Biochemist: A tyrosine sits on one of the target's helices, with nonpolar side chains and several glutamates nearby. The target is a RelE/ParE family toxin from an Acinetobacter type II toxin-antitoxin system, and the binder is a nanobody, numbered sequentially along its chain.

The target sequence: MNDTYQVVYSIEAEQDLVEILVYGIQTWGEVQAESFYLDMQSKIETLKTQPHRVCEKQLSNGRKVRDFMLLDTPYRAPFIIDQKKQQVIILRILRTERIFKD

The starting nanobody: QVQLVESGGGLVQAGGSLRLSCAASGFTDGNLIIWWYRQAPGKEREWVAAIDNIGQETWYADSVKGRFTISRDNAKNTVYLQMNSLKPEDTAVYYCNVYQIGGTGPLENYWGQGTQVTVSA

The two are predicted to dock like this:
Amino acid sequence: MNDTYQVVYSIEAEQDLVEILVYGIQTWGEVQAESFYLDMQSKIETLKTQPHRVCEKQLSNGRKVRDFMLLDTPYRAPFIIDQKKQQVIILRILRTERIFKD
Amino acid sequence: QVQLVESGGGLVQAGGSLRLSCAASGFTDGNLIIWWYRQAPGKEREWVAAIDNIGQETWYADSVKGRFTISRDNAKNTVYLQMNSLKPEDTAVYYCNVYQIGGTGPLENYWGQGTQVTVSA
């Protein structure tokens, strides 16, 4: 199946992006922070094709998520797939050491 | 059309206060992050303060912490910068800047025309 999924961000994931951009501006300055933001966004957008390549794992509350590691960054993006809507829903964008809680 | 209108600048003596406003209009979608930057003569532009899309989190440059307060009125798409205990080194053109963050969309960045703040000794 040669499907393309729409990648959508939850409200919480958009807030995570804001915090990452602000941190980057404070730490590295505008140019490098914007470049890093765009690099992360580009990596997340690869989920528009073959998002099932990322295996599910089950959370303690029984919910299933897919935990996408953003290579060459300290972040990961847990997501779910809505098959009916053909959407990849990004739940959060978290530092890799941070534990995702529902 | 996107518009950013800064106001509230002026001449003030050291120790005084000013309140800047930035009104944003013409944005169609996504989250708006409205930031204050400043540029003194002969210096690079520097960020001063930022506020998140819902007004819960604020950030400040070290040079203004404790003296400046950023706030927003989401109903008016307006961000305020309350500047207290002003110093001559705060003299600059103050700009508001908007990042439009839409998750999958491009990171768009818009600047106002600026408002002059002059702090005399």

Structural biologist: That tyrosine is the target's Tyr37, which the binder meets with CDR3. All the structures and outcomes we discuss are computed predictions, plausible but untested by experiment.

Biochemist: Call the best design so far the template. How does the first trial, Tyr99Asn + Gly103Trp in CDR3, fare?

Structural biologist: It is disfavored by the calculation, with no reliable pose. Tyr99 lay against the target's Leu21 and Ile25 and hydrogen-bonded to its Glu34, while the Gly103 backbone bonded to target Gln41. Asparagine probably cannot replace that ring, but either substitution could be responsible.

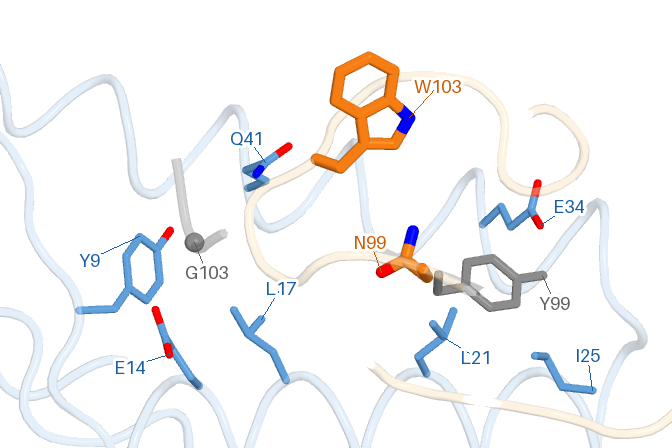
Tyr99Asn + Gly103Trp overlaid on the template's pose near target Leu21, Ile25, Glu34 and Gln41, with old side chains gray, new ones orange and target residues blue. Throughout, dashed lines are the polar contacts of just the one model drawn; the description keeps to bonds found in a majority of the models.

Biochemist: What about Gly55Glu, in CDR2?

Structural biologist: The calculation favors it, and it becomes the template. Glycine made no lasting contact, whereas glutamate rests against the target's Gln15, plausibly adding buried surface. Binder Ile33 also gains contact with target Leu21 and Val22.

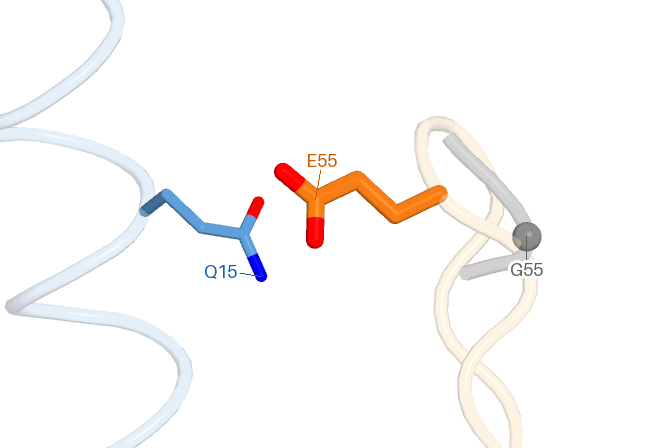
Gly55Glu beside target Gln15.

Biochemist: And Glu55Ile at the same position?

Structural biologist: The calculation is indifferent, so glutamate stays. Isoleucine also leans on the target's Gln15, suggesting that the contact matters more than the charge.

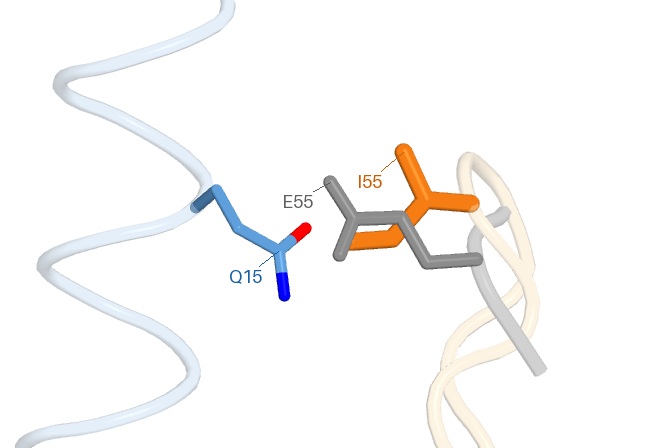
Glu55Ile beside target Gln15.

Biochemist: Next is Ile33Val + Glu57Gln + Asn109Ser, one in each CDR.

Structural biologist: It comes out about level and is not kept. The shorter valine retains the target's Val18 but loses Leu21 and Val22. Gln57 replaces a like-charge encounter with target Glu19 by a hydrogen bond, and position 109 only grazes target Glu34 either way. Gains and losses may cancel.

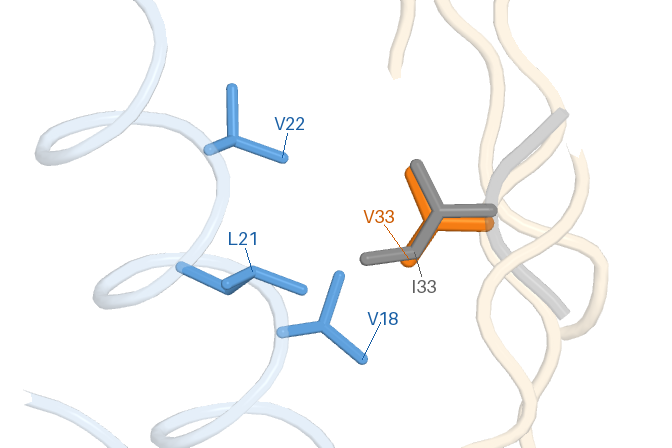
Ile33Val with target Val18, Leu21 and Val22.

Biochemist: What does Leu107Met do in CDR3?

Structural biologist: That trial is disfavored. Leucine lay against the target's Glu34 and Tyr37; methionine keeps Tyr37 but trades Glu34 for Leu38. Binder Ile33 and Glu55 lose contacts too, so the unbranched chain may seat the binder differently.

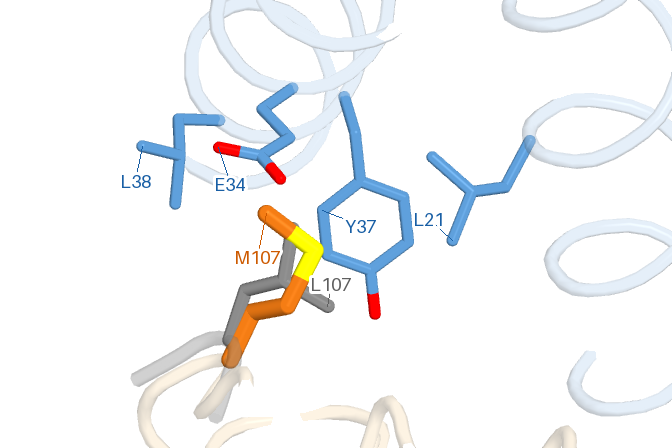
Leu107Met among target Leu21, Glu34, Tyr37 and Leu38.

Biochemist: And Asn31Asp + Gly102Trp, in CDR1 and CDR3?

Structural biologist: The calculation disfavors the pair. Asn31 hydrogen-bonded to the target's Glu14 and touched Val18, whereas aspartate sets a negative charge beside that glutamate. Trp102 finds no stable partner where glycine brushed target Glu14 and Tyr37. Repulsion is a likely cost, though not an isolated one.

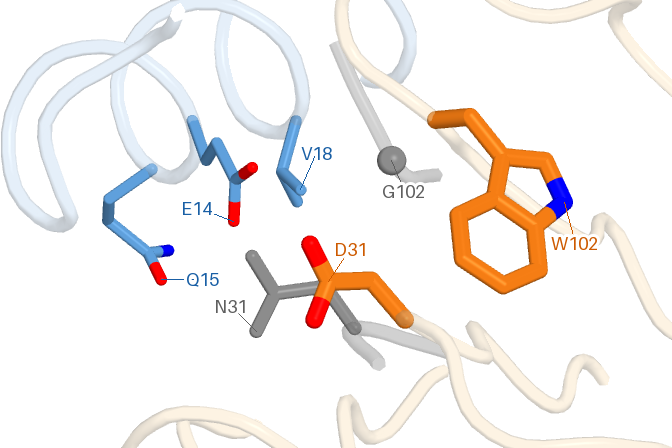
Asn31Asp + Gly102Trp near target Glu14, Gln15 and Val18.

Biochemist: How about Gly103Leu + Leu107Arg?

Structural biologist: Strongly disfavored, and no dependable pose emerges. The template had the Gly103 backbone bond to target Gln41, and Leu107 against target Glu34 and Tyr37. Arginine may suit that nonpolar packing role poorly, but the blame cannot be divided.

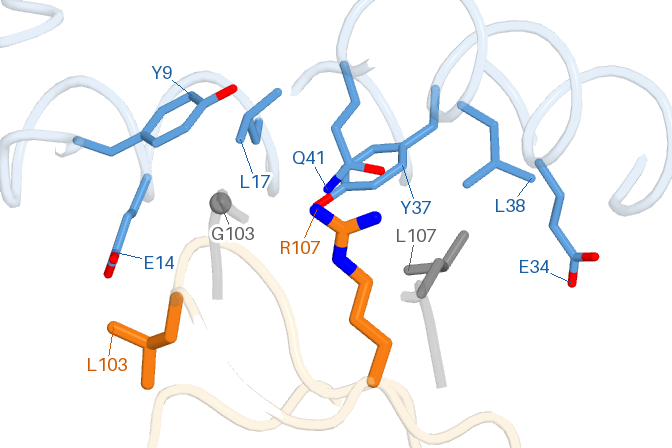
Gly103Leu + Leu107Arg overlaid on the template's pose near target Glu34, Tyr37 and Gln41.

Biochemist: Take Ile101Phe + Thr104His + Leu107Tyr, all in CDR3.

Structural biologist: The calculation heavily disfavors them and cannot place the binder with confidence. Ile101 fitted against the target's Leu17, Val18 and Tyr37, Thr104 against its Tyr9, and Leu107 against its Glu34 and Tyr37. Three rings may be too bulky for these spaces.

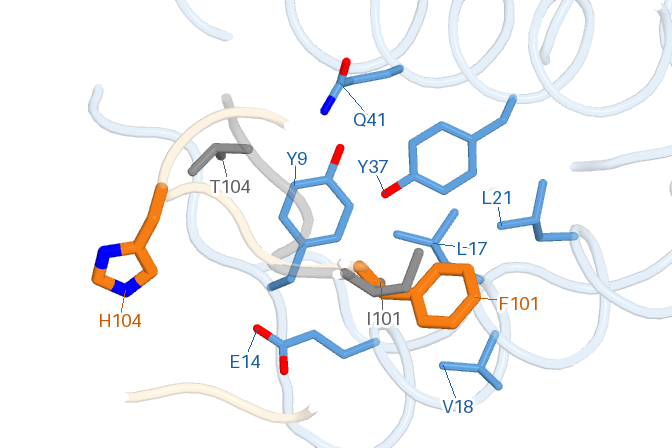
Ile101Phe + Thr104His overlaid on the template's pose near target Tyr9, Leu17, Val18 and Tyr37.

Biochemist: What happens with Gly103Met + Leu107Glu?

Structural biologist: It is disfavored by a wide margin, with the pose unresolved. Glutamate would put a negative charge where leucine touched the target's Glu34. Methionine might also disturb the backbone bond to target Gln41.

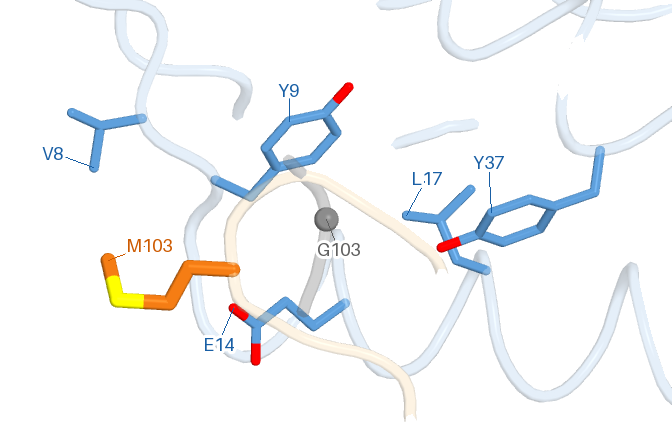
Gly103Met overlaid on the template's pose near target Val8, Tyr9 and Tyr37.

Biochemist: And Ile101Asp alone?

Structural biologist: This is sharply disfavored and leaves no trustworthy pose. Isoleucine covered the target's Leu17, Val18 and Tyr37, and burying a carboxylate there would mean shedding its water with little in return. With just one substitution, the loss traces to this position.

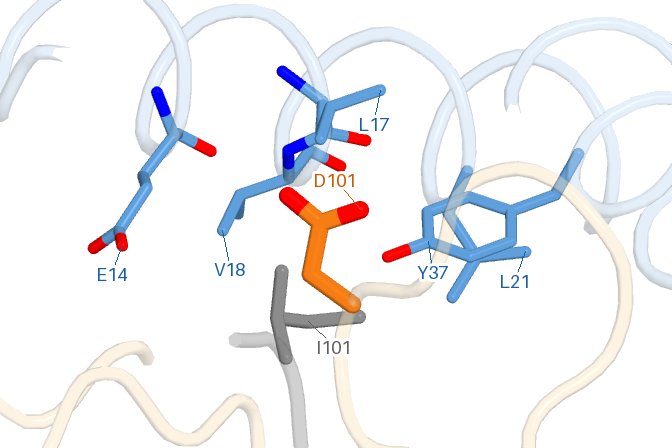
Ile101Asp overlaid on the template's pose near target Leu17, Val18 and Tyr37.

Biochemist: What of Ile101Thr + Gly102Asn + Leu107Gln?

Structural biologist: The calculation strongly disfavors this set, and the placement is uncertain. Both aliphatic side chains on the target's Tyr37 become polar, and a glycine that skimmed it gains a side chain. Lost hydrophobic packing is a reasonable guess.

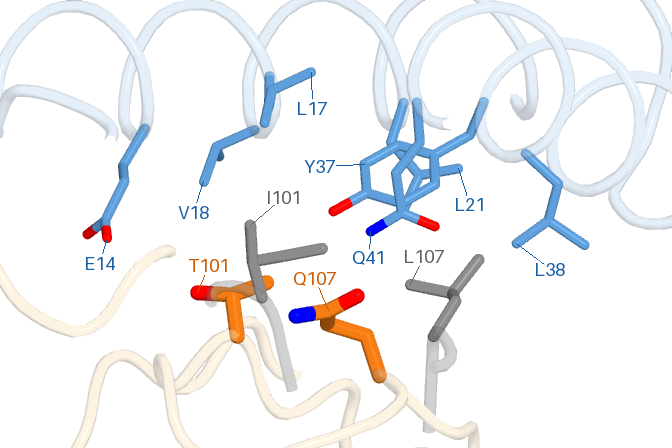
Ile101Thr + Leu107Gln overlaid on the template's pose near target Leu17, Leu21 and Tyr37.

Biochemist: How does Ile101Val + Gly103Tyr compare?

Structural biologist: It is disfavored. Valine keeps the target's Val18 and Tyr37 but no longer reaches Leu17. Tyr103 gives up the backbone bond to target Gln41 and only brushes Tyr9. Either loss could account for it.

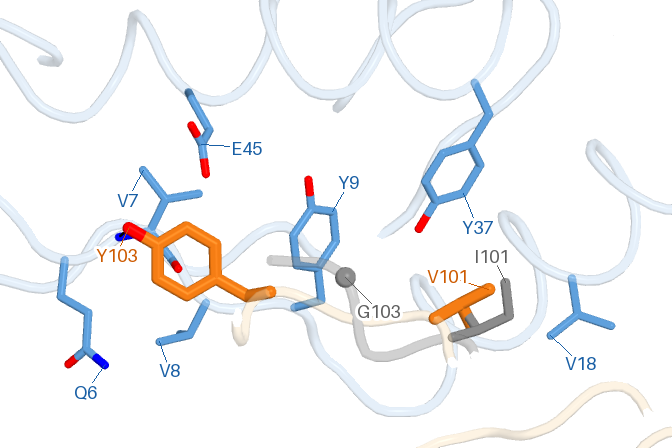
Ile101Val + Gly103Tyr with target Tyr9, Val18 and Tyr37.

Biochemist: And Leu107Ile?

Structural biologist: Disfavored by the calculation. Isoleucine keeps the target's Glu34 and Tyr37 and adds Leu38, so the contacts don't explain the result. Branching nearer the backbone may suit this loop less well.

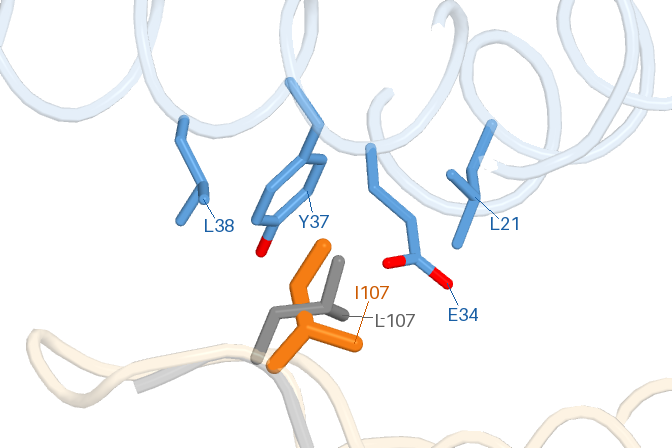
Leu107Ile among target Leu21, Glu34, Tyr37 and Leu38.

Biochemist: Now Ile34Thr in CDR1 with two in CDR3: Ile34Thr + Gly103Arg + Pro106Val.

Structural biologist: The calculation strongly favors this trial, and all three enter the template. Position 103 exchanges its bond to the target's Gln41 for a backbone-to-backbone hydrogen bond with Tyr9, on a strand. Val106 grazes target Gln41, where proline had no steady contact, and binder position 34 has none before or after.

Elsewhere, the binder's Gly105 backbone bonds to target Tyr37, Asn109 bonds to target Glu34, and Leu107 shifts from target Glu34 to Leu21, while Ile33 loses target Leu21 and Val22. CDR3 seems to resettle, perhaps freed by losing the proline, but no single substitution can take the credit.

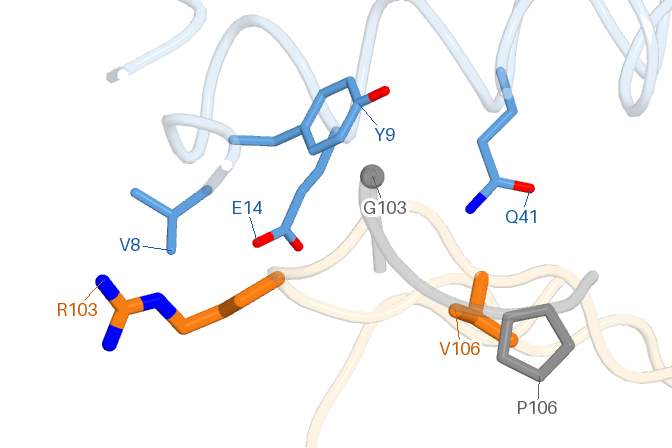
Gly103Arg + Pro106Val near target Val8, Tyr9 and Gln41, with the earlier binder overlaid on the variant's pose.

Biochemist: What about Trp35His, in CDR1?

Structural biologist: That substitution is disfavored. Tryptophan covered the target's Val22 and Ile25, which the smaller, more polar histidine hardly reaches. This patch appears to need a broad nonpolar face.

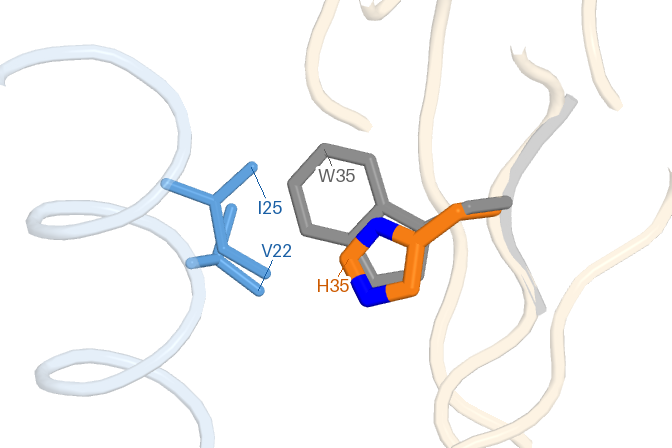
Trp35His with target Val22 and Ile25.

Biochemist: And Asp52Glu + Trp59Asn, in CDR2?

Structural biologist: The pair is favored and joins the template. Asp52 had no steady contact in the preceding template, while the longer glutamate hydrogen-bonds to the target's Gln15 and touches Val18. Position 59 swaps packing on target Val22 for a hydrogen bond to Gln26, and binder Arg103 gains target Val8. Polar partners plausibly suit these glutamines, though the two effects are not separated.

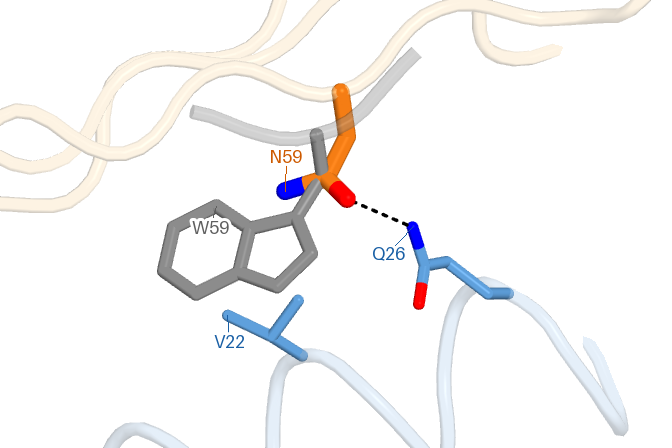
Trp59Asn with target Val22 and Gln26.

Biochemist: What does Asn109Lys bring to CDR3?

Structural biologist: It is neither favored nor disfavored, so asparagine stays. A hydrogen bond to the target's Glu34 becomes a salt bridge with some packing. The cost of desolvating the charges may offset their attraction.

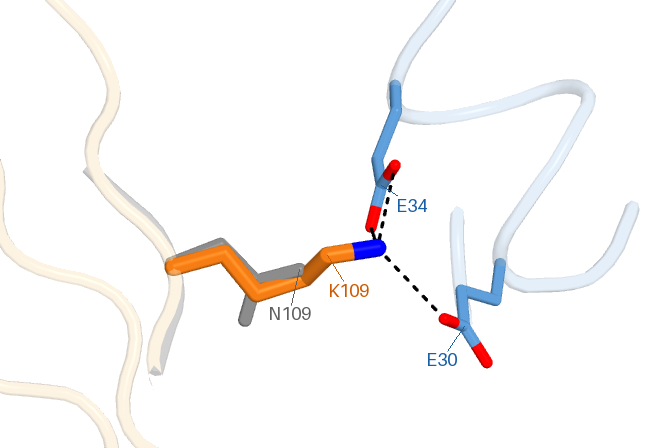
Asn109Lys with target Glu30 and Glu34.

Biochemist: Which design is best overall?

Structural biologist: The one carrying Ile34Thr + Asp52Glu + Gly55Glu + Trp59Asn + Gly103Arg + Pro106Val. The calculation favors it strongly over the start, and its predicted interface is confident.

Its sequence: QVQLVESGGGLVQAGGSLRLSCAASGFTDGNLITWWYRQAPGKEREWVAAIENIEQETNYADSVKGRFTISRDNAKNTVYLQMNSLKPEDTAVYYCNVYQIGRTGVLENYWGQGTQVTVSA

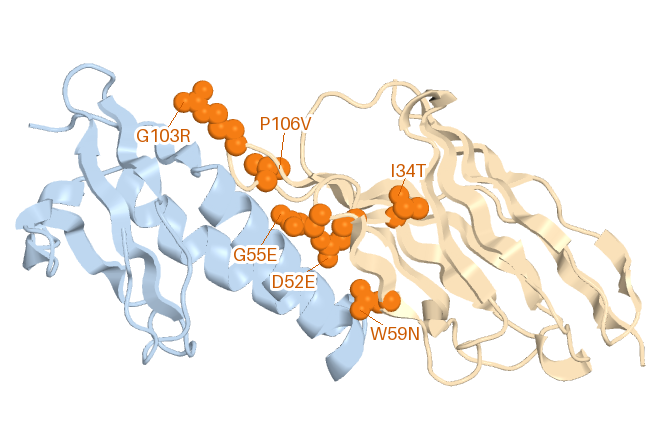
The final complex, target pale blue and binder pale orange, with side chains that differ from the start as orange spheres.

Biochemist: So what does this target want from a binder?

Structural biologist: The predictions favor a closely fitted nonpolar center: the binder's Ile101 and Leu107 around the target's Tyr37, Tyr99 over its Leu21 and Ile25, and Trp35 over its Val22 and Ile25. They also favor a CDR3 whose backbone bonds to the target's Tyr9, Tyr37 and Gln41, as in the design with Arg103 and Val106.

Around that center, the favored design offers polar partners: Asn31 for target Glu14, Glu52 for Gln15, Asn59 for Gln26, and Tyr99 and Asn109 for Glu34. The binder's framework Tyr37 and Arg45 meet target Glu30. Position 55 benefits from a side chain reaching target Gln15, charged or not.

The predictions argue against aspartate at binder position 101, histidine at 35, and even conservative replacements for Leu107. Less certainly, since these came in combinations, avoid acids beside the target's Glu14 or Glu34, and rings or polar groups at binder positions 101 and 107.